User: The target is a nuclear transport factor 2 family protein from Sphingomonadaceae, possibly just one domain of it, and the binder is an antibody Fv.

Target sequence: MPDNTAIIAELADRQAITDLLLAYCGACDRCDEGALHACFHPDSTHDHGGYRGPSSEWVAPALAWLQGRASITHMIATPRIVVRGDSAVSDCHFVAYNRLAKDADLTEEVLVKGRYVDRLVRTAEGWKIIHRVGIHDLELVRDIPTSDRPDPQGPKSGTGADDPFTKELAALLAS

Starting design: VH: EVQLQESGAELMKPGASVKISCKATGYDLTKGYLEWIKQRPGHSLEWIGEIDQTPGNNYYNEKVKGKVTFTADASSNTAYMQLSSLTSEDSAVYYCAREEAGESYWGQGTTLTVSS VL: DIELTQSPATLSVTPGDSVSLSCRASQSVFYALHWYQQKSHESPRLLIKYMNKRQSGIPSRFSGSGSGTDFTLSINSVETEDFGVYFCQQTYYLPTTFGGGTKLDIK

A model of the two together, with the target as the first chain:
């Protein structure tokens, strides 16, 4: 039987990888270029959404497409993770949502369902994605009346420093 | 300085086969993919397919399946496209192209004329 | 296959005019839309990739905009060297496809 030290290390690795994937989602949702780059090893490669190449070169077009959209959301299900030493693989389902007002009358609404299949490596700065395969199982892109998606009162998702999580995290870390 | 140099113009008869070459300098052809694009006179550009040498896969437009074969020679850093059973519809300029470090590189084009 | 419809087919302008060239996709191609210039007897030259990323050596008078299904290439103050044919290309779906082109002619 593995001792408790090995079991704890395994669980810590699984949690760190999960946190990395959630950081990826948050970086996309808030259009945070620095945070998004930080998810990837410098040598990381992507095969995702009509892009093949270095992960570092994927960030700019992905965020340019997201810029100006509302309710940017990336959600993942619990990832399946296998760790072997300083390497890991993970597989998770994702749902991504956003919308863009084309004009006063028409809004493009986008829903994508798919999977992230990742290779990961441990570095001095933590776990990083070294290869990302982004599978799009379903792409629902439609125009809807803008009046069907009114802005509700109350707190809103923001980009960068304007998002409530960014504010709460900054306050916590300063304490 | 990435450069793609294609073979010279070809005049062929219907039913023949031809092999067009694309020699790369300034990068290693075996570490990535190269695309082939067709342009008939007065027409737009048409993607023929790509040779992806990093896993060694070839991808072809369904419209040209069975007519086109991609190969490569690592020792000469040269990719090849073979067209078989030529018809007048194959008369076109054929380009090889590659994206490297965010830049796009195109060969000068190979003119193929198929006439009886 | 994804159809890209470019309009107008031909555009005649005087040097110094500003123009916009349209490319409409039959379904969303997300960010994967690129613009090329082809002058007579030359290979295509990539101008803009991924909607709005101007390539090295391309003058700042060229810019791209749009996303999803509707894309525009803008040329502010056209110069005589800009005349030729302009193609859009999508790379989100295989096979990758090109539009039919817009010919930019001197008036």
């Amino acid at each position: 039987m593995p001792d408790n030290t090995a079991i704890i290390a395994e669980l810590a690795d699984r949690q760190a990888i999960t946190d990395l994937l959630l950081a990826y989602c948050g970086a996309c949702d808030r259009c945070d270029e620095g945070a998004l780059h930080a998810c990837f090893h410098p040598d990381s490669t992507h095969d995702h959404g009509g892009y093949r190449g270095p992960s570092s070169e994927w960030v700019a077009p992905a965020l340019a497409w997201l810029q100006g959209r509302a309710s940017i959301t990336h959600m993942i299900a619990t990832p399946r993770i296998v760790v072997r030493g300083d390497s890991a693989v993970s597989d998770c389902h994702f749902v991504a949502y956003n919308r863009l007002a084309k004009d006063a009358d028409l809004t493009e609404e986008v829903l994508v369902k798919g999977r992230y299949v990742d290779r990961l490596v441990r570095t001095a700065e933590g776990w990083k994605i070294i290869h990302r395969v982004g599978i799009h199982d379903l792409e629902l892109v439609r125009d809807i009346p803008t009046s069907d998606r009114p802005d509700p009162q109350g707190p809103k998702s923001g980009t960068g420093a304007d998002d409530p999580f960014t504010k709460e995290l900054a306050a916590l870390l300063a304490s | 300085e990435v450069q793609l140099q294609e073979s010279g113009a070809e005049l062929m008869k219907p039913g023949a086969s031809v092999k067009i070459s694309c020699k790369a300098t300034g990068y290693d052809l075996t570490k990535g993919y190269l695309e082939w694009i067709k342009q008939r006179p007065g027409h737009s550009l048409e993607w023929i397919g790509e040779i992806d040498q990093t896993p060694g896969n070839n991808y072809y437009n369904e419209k040209v399946k069975g007519k086109v074969t991609f190969t490569a020679d690592a020792s000469s850093n040269t990719a090849y496209m073979q067209l078989s059973s030529l018809t007048s519809e194959d008369s076109a300029v054929y380009y090889c192209a590659r994206e490297e470090a965010g830049e796009s590189y195109w060969g000068q084009g190979t003119t193929l004329t198929v006439s009886s | 296959d994804i159809e890209l419809t470019q309009s107008p087919a031909t555009l005649s302008v005087t040097p110094g005019d500003s123009v916009s060239l349209s490319c409409r996709a039959s379904q969303s191609v997300f960010y994967a839309l690129h613009w090329y210039q082809q002058k007579s007897h030359e290979s295509p030259r990539l101008l803009i990739k991924y909607m709005n990323k101007r390539q090295s050596g391309i003058p700042s008078r060229f810019s791209g905009s749009g996303s999803g299904t509707d894309f525009t290439l803008s040329i502010n103050s056209v110069e005589t060297e800009d005349f030729g044919v302009y193609f859009c290309q999508q790379t989100y779906y295989l096979p990758t496809t090109f539009g039919g082109g817009t010919k930019l002619d001197i008036k």

Where does the antibody sit?

Expert: All structures and outcomes here are computed predictions, with no measurement behind them. Numbering is sequential along each chain; H: and L: mark the antibody's heavy and light chains, and residues without a prefix are the target's.

The site spans a helix from Glu57 to Trp65, the stretch from Gly49 to Arg52, and strand residues including Val110, Val112, His136, Glu139 and Val141. The light chain covers most of it, while H:Glu50 and H:Asp52 start out in salt bridges with Arg52. Each trial is made on the running best and compared with it.

User: Is L:Y31F something I'd regret ordering, binding-wise?

Expert: Not really; predicted binding is about the same, so the starting design remains the running best. In CDR-L1, L:Tyr31 hydrogen-bonds to Trp58 and the backbone of His48 and Gly49. Phenylalanine lacks the hydroxyl and loses those bonds, but stays against Pro61, Ala62 and Trp65 and adds Tyr51. New contacts nearby, including some with Gly50, may make up the difference.

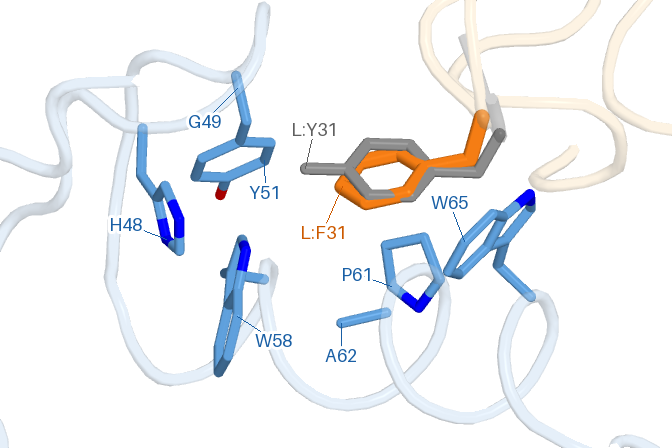
L:Y31F among His48, Gly49, Tyr51, Trp58, Pro61, Ala62 and Trp65, with the old side chain gray, the new one orange and target residues blue. Only one of the repeated predictions is pictured each time, with dashes for its possible hydrogen bonds; some don't hold up in repeat predictions, and the text doesn't count them.

User: How would you characterise the impact of L:Y92H on the bound state?

Expert: The modelled bound state is stabilised, and this becomes the running best. In CDR-L3, L:Tyr92 lies against Gly49 and Glu139, hydrogen-bonding to His136 and Glu139. Histidine keeps that packing and the Glu139 bond, but exchanges His136 for the Gly49 backbone, which L:Tyr31 releases. L:Tyr93 also settles against Glu139. A smaller ring with two nitrogens plausibly fits better between the backbone and the carboxylate.

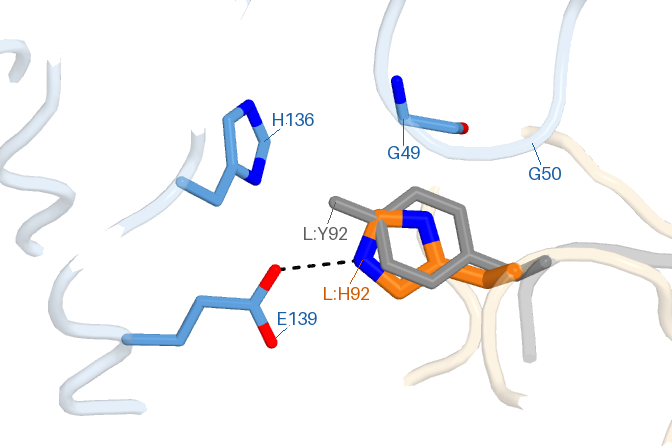
L:Y92H with Gly49, Gly50, His136 and Glu139.

User: Suppose I introduce L:Y31F/L:N52V. What happens to binding?

Expert: Predicted binding increases, and both changes join the running best. L:Phe31 gives up the hydrogen bond to Trp58 but rests against it and Tyr51, retaining Pro61, Ala62 and Trp65. In CDR-L2, L:Asn52 only grazes Ala64, whereas valine packs against Pro61 and Ala64. Elsewhere, L:Ser67 gains a backbone hydrogen bond with Arg69, and L:Ser28 leaves Val141.

Nonpolar side chains probably suit this nonpolar helix face. L:Y31F alone was neutral, but that was before L:Y92H, and valine is not tested alone, so the credit belongs to the pair.

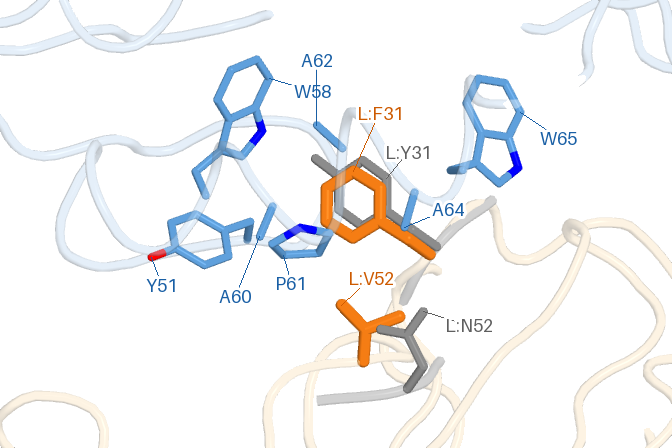
L:Y31F/L:N52V with Tyr51, Trp58, Ala60, Pro61, Ala62, Ala64 and Trp65.

User: Would I regret ordering L:K53L?

Expert: No, it improves predicted binding and is carried into the running best. L:Lys53 in CDR-L2 forms a salt bridge with Glu57; leucine instead lies against Glu57 and Pro61. The framework residue L:Lys49 takes over the salt bridge, and L:Val52 reaches Ala60. The likely benefit is more nonpolar cover on the helix while Glu57 keeps a charged partner.

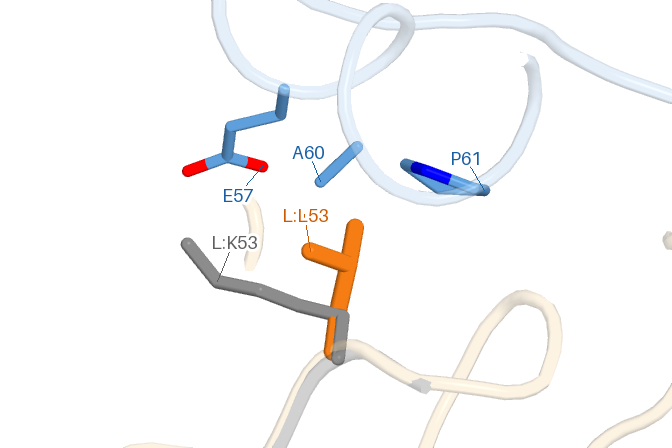
L:K53L with Glu57, Ala60 and Pro61.

User: What does H:P55K do to the bound state?

Expert: It is essentially unaltered in the prediction, so the change is not kept. H:Pro55 in CDR-H2 has no stable target contact. Lysine puts a positive charge near Arg52, and H:Tyr33 loses its packing there. Both look unfavourable, and the contacts don't explain why no cost appears.

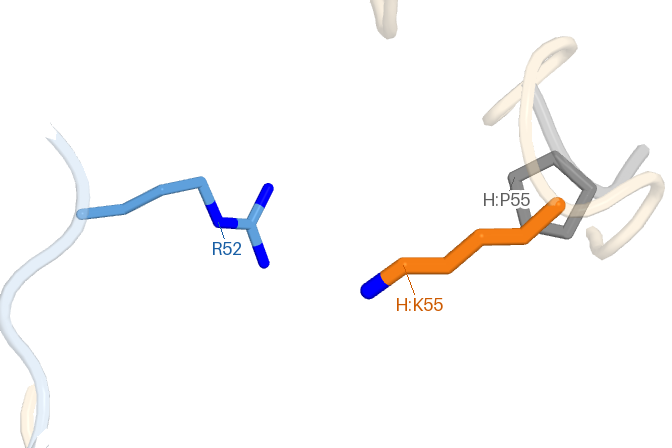
H:P55K near Arg52.

User: If I introduce H:N58I, what happens to binding?

Expert: Predicted binding stays put, as does the running best. Neither asparagine nor isoleucine at this CDR-H2 position engages the target. H:Asp52 regains a salt bridge with Arg52 and L:Tyr50 hydrogen-bonds to the Arg52 backbone, without evident benefit.

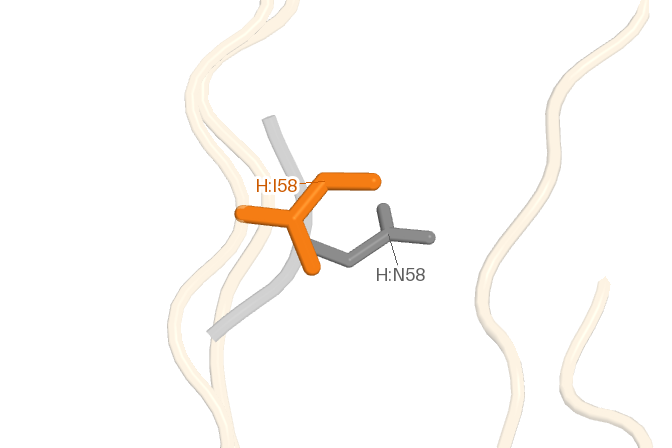
H:N58I, with no target residue close enough to draw.

User: Is H:N57L/H:A101G an order I'd regret?

Expert: Not really; expected binding is about the same, and neither change is kept. These positions, in CDR-H2 and CDR-H3 respectively, make no lasting target contact before or after, so leucine has no target surface to cover. The bond from L:Tyr50 to the Arg52 backbone appears here too.

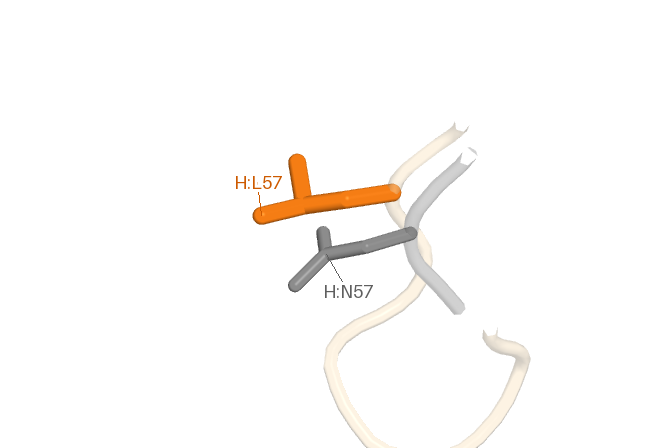
H:N57L, with no target residue within drawing range.

User: How would you characterise the bound state with H:G102T?

Expert: Its modelled stability is much the same, and the running best stands. H:Gly102 in CDR-H3 has no steady contact, and threonine only brushes Glu57. The L:Lys49 salt bridge with Glu57 and the L:Phe31 packing on Trp58 both drop out, suggesting that neither is decisive.

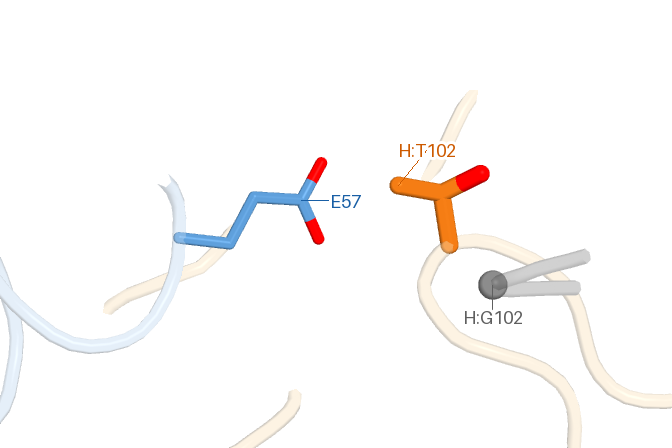
H:G102T near Glu57.

User: What happens to binding with H:A101G alone?

Expert: Computed binding holds level, so alanine stays. Removing the methyl group can loosen CDR-H3, but neither residue has a settled contact with the target.

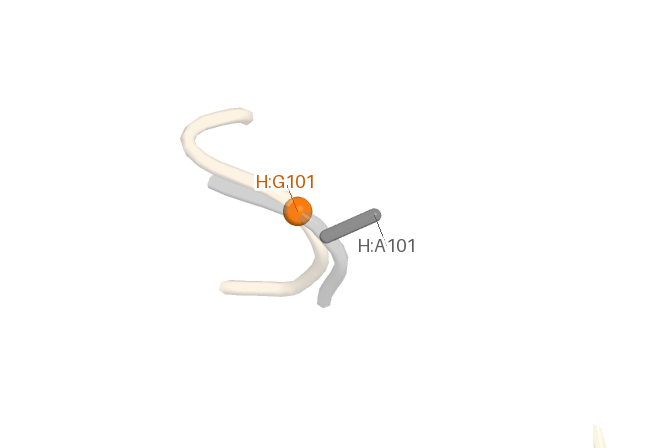
H:A101G, with no target residue near enough to show.

User: Would I regret L:T96F?

Expert: Not especially; predicted binding is about unchanged, and it is left out. L:Thr96 in CDR-L3 does not engage the target, and the larger phenylalanine only skims Arg52. H:Glu35 gains a salt bridge with Arg52 and L:Tyr50 bonds to its backbone, yet these additions bring no clear gain.

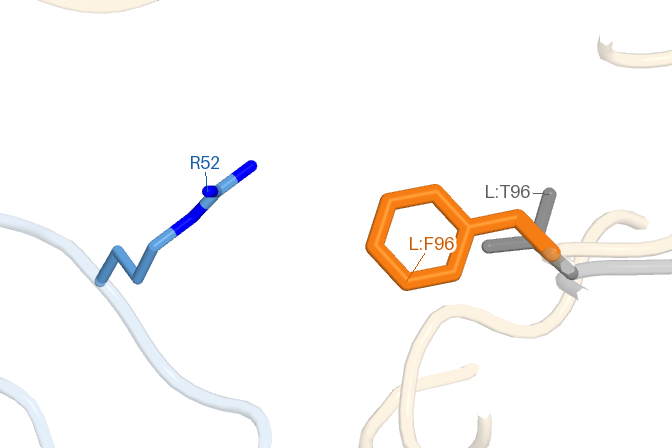
L:T96F near Arg52.

User: What is the impact of H:Y33I on the bound state?

Expert: It is predicted to be about as stable, and tyrosine is retained. H:Tyr33 in CDR-H1 both packs against Arg52 and hydrogen-bonds to it. Isoleucine, with neither ring nor hydroxyl, hardly reaches it. The L:Tyr50 bond to the Arg52 backbone may compensate, or the tyrosine may simply contribute little.

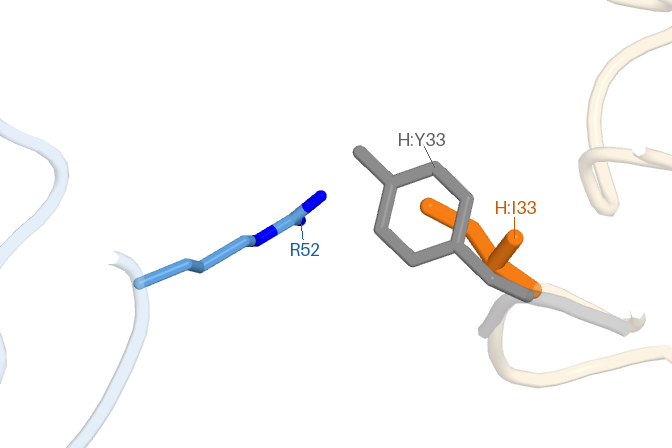
H:Y33I beside Arg52.

User: Say I introduce H:A101G/L:A32S. How does binding respond?

Expert: Predicted binding stays where it is, and the pair is not adopted. H:Gly101, like alanine, has no regular contact. In CDR-L1, L:Ala32 just grazes Gly50, while serine's hydroxyl hydrogen-bonds to the Gly50 backbone. L:Tyr50 again bonds to the Arg52 backbone.

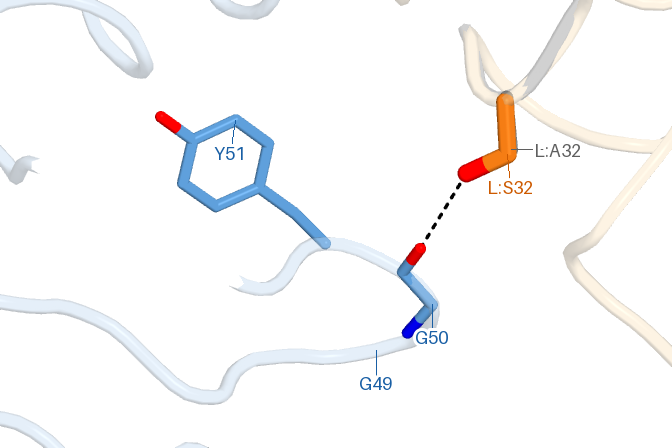
L:A32S with Gly49, Gly50 and Tyr51.

User: Is H:E99D something I'd regret?

Expert: Not really; modelled binding barely moves, and the running best is unchanged. Aspartate keeps the charge on a shorter side chain, and neither acid at this CDR-H3 position holds a contact with the target.

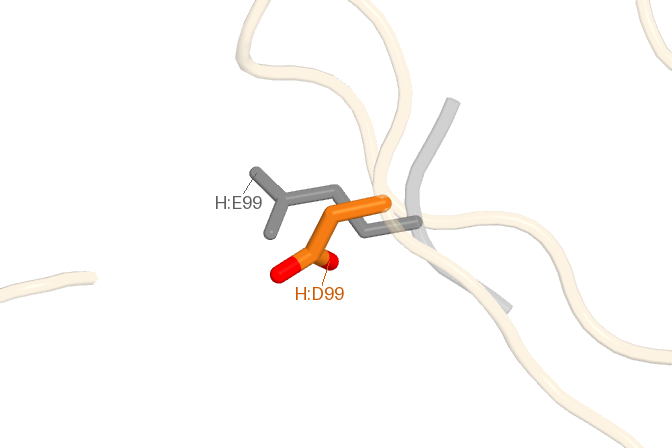
H:E99D, with no target residue close enough to draw.

User: How does L:A32S by itself affect the bound state?

Expert: The computed bound state is effectively unaltered, so alanine remains. Serine again turns a glancing contact with Gly50 into a hydrogen bond to its backbone. That bond may only repay the cost of taking the hydroxyl out of water.

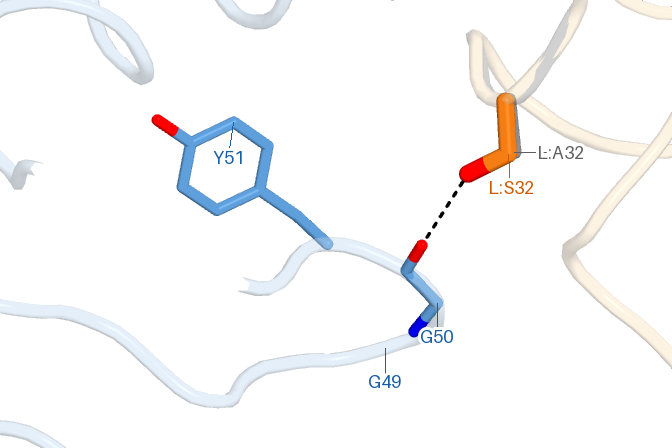
L:A32S alone, with Gly49, Gly50 and Tyr51.

User: What happens to binding if I introduce L:Y93F?

Expert: It is expected to stay put, and the change is not carried forward. L:Tyr93 in CDR-L3 lies against Glu139 and hydrogen-bonds to it; phenylalanine makes only marginal contact. L:Ser28 returns to Val141. The lost bond may be dispensable because L:His92 also partners Glu139.

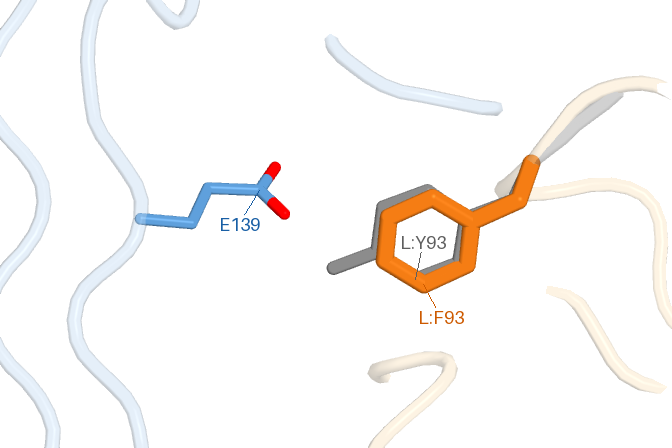
L:Y93F beside Glu139.

User: Would ordering L:T91M be a cause for regret?

Expert: Not really; predicted binding is similar, and threonine stays. Both residues at this CDR-L3 position only brush Gly50, so methionine's extra length finds no new target surface. L:Phe30 loses contact with Val141, at no clear cost.

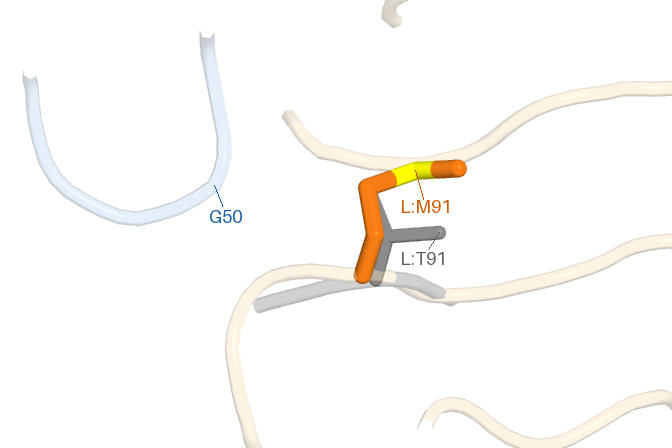
L:T91M near Gly50.

User: How would you characterise the impact of H:Y33R/L:Y93W on the bound state?

Expert: It is roughly unaltered in the prediction, and neither change is kept. H:Arg33 replaces tyrosine's packing and hydrogen bond with a like charge near Arg52. L:Trp93 loses tyrosine's hold on Glu139 and scarcely touches it. L:Ser28 regains Val141, while L:Phe31 stops packing against Trp58 and L:His92 against Gly49. The contacts alone don't explain why so much is tolerated.

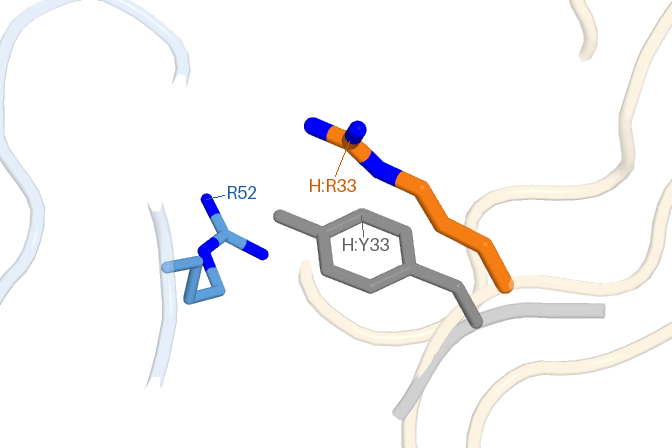
H:Y33R beside Arg52.

User: Which design is best overall?

Expert: The one carrying L:Y31F/L:N52V/L:K53L/L:Y92H. It is predicted to bind far better than the starting design, and its modelled interface is confident.

Final design: VH: EVQLQESGAELMKPGASVKISCKATGYDLTKGYLEWIKQRPGHSLEWIGEIDQTPGNNYYNEKVKGKVTFTADASSNTAYMQLSSLTSEDSAVYYCAREEAGESYWGQGTTLTVSS VL: DIELTQSPATLSVTPGDSVSLSCRASQSVFFALHWYQQKSHESPRLLIKYMVLRQSGIPSRFSGSGSGTDFTLSINSVETEDFGVYFCQQTHYLPTTFGGGTKLDIK

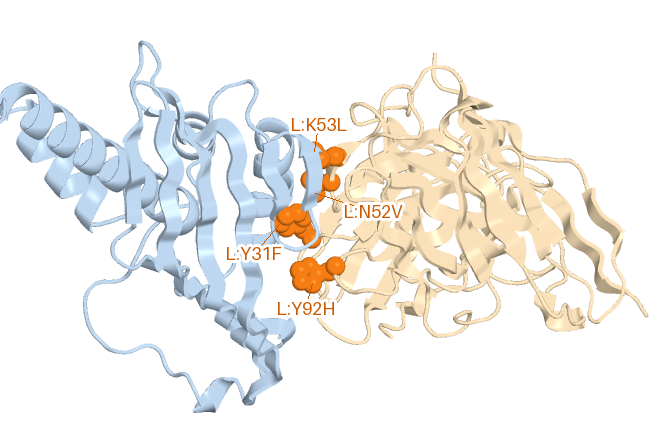
The whole final complex, with the target pale blue, the binder pale orange and side chains that differ from the start as orange spheres.

User: What does this target want from a binder?

Expert: The predictions favour nonpolar light-chain cover on the helix: L:Phe31 against Tyr51, Trp58, Pro61, Ala62 and Trp65, with aliphatic L:Val52 and L:Leu53 around Pro61. L:Phe30 bridges Trp65 and the strands, while L:Tyr50 and L:Met51 add helix packing, though these three are never varied.

Polar groups belong beside the target's acids. Glu139 is best served by the compact hydrogen-bonding ring of L:His92, with the neighbouring L:Tyr93 more replaceable. L:Lys49 supplies a countercharge for Glu57, leaving L:Leu53 free to pack.

The predictions argue against keeping lysine at the position of L:Leu53 just for its salt bridge, or tyrosine in place of L:His92. They also give no reason to chase extra bonds to Gly50 or Arg52, place positive charge near Arg52, or alter heavy-chain loop positions that stay out of reach of the target.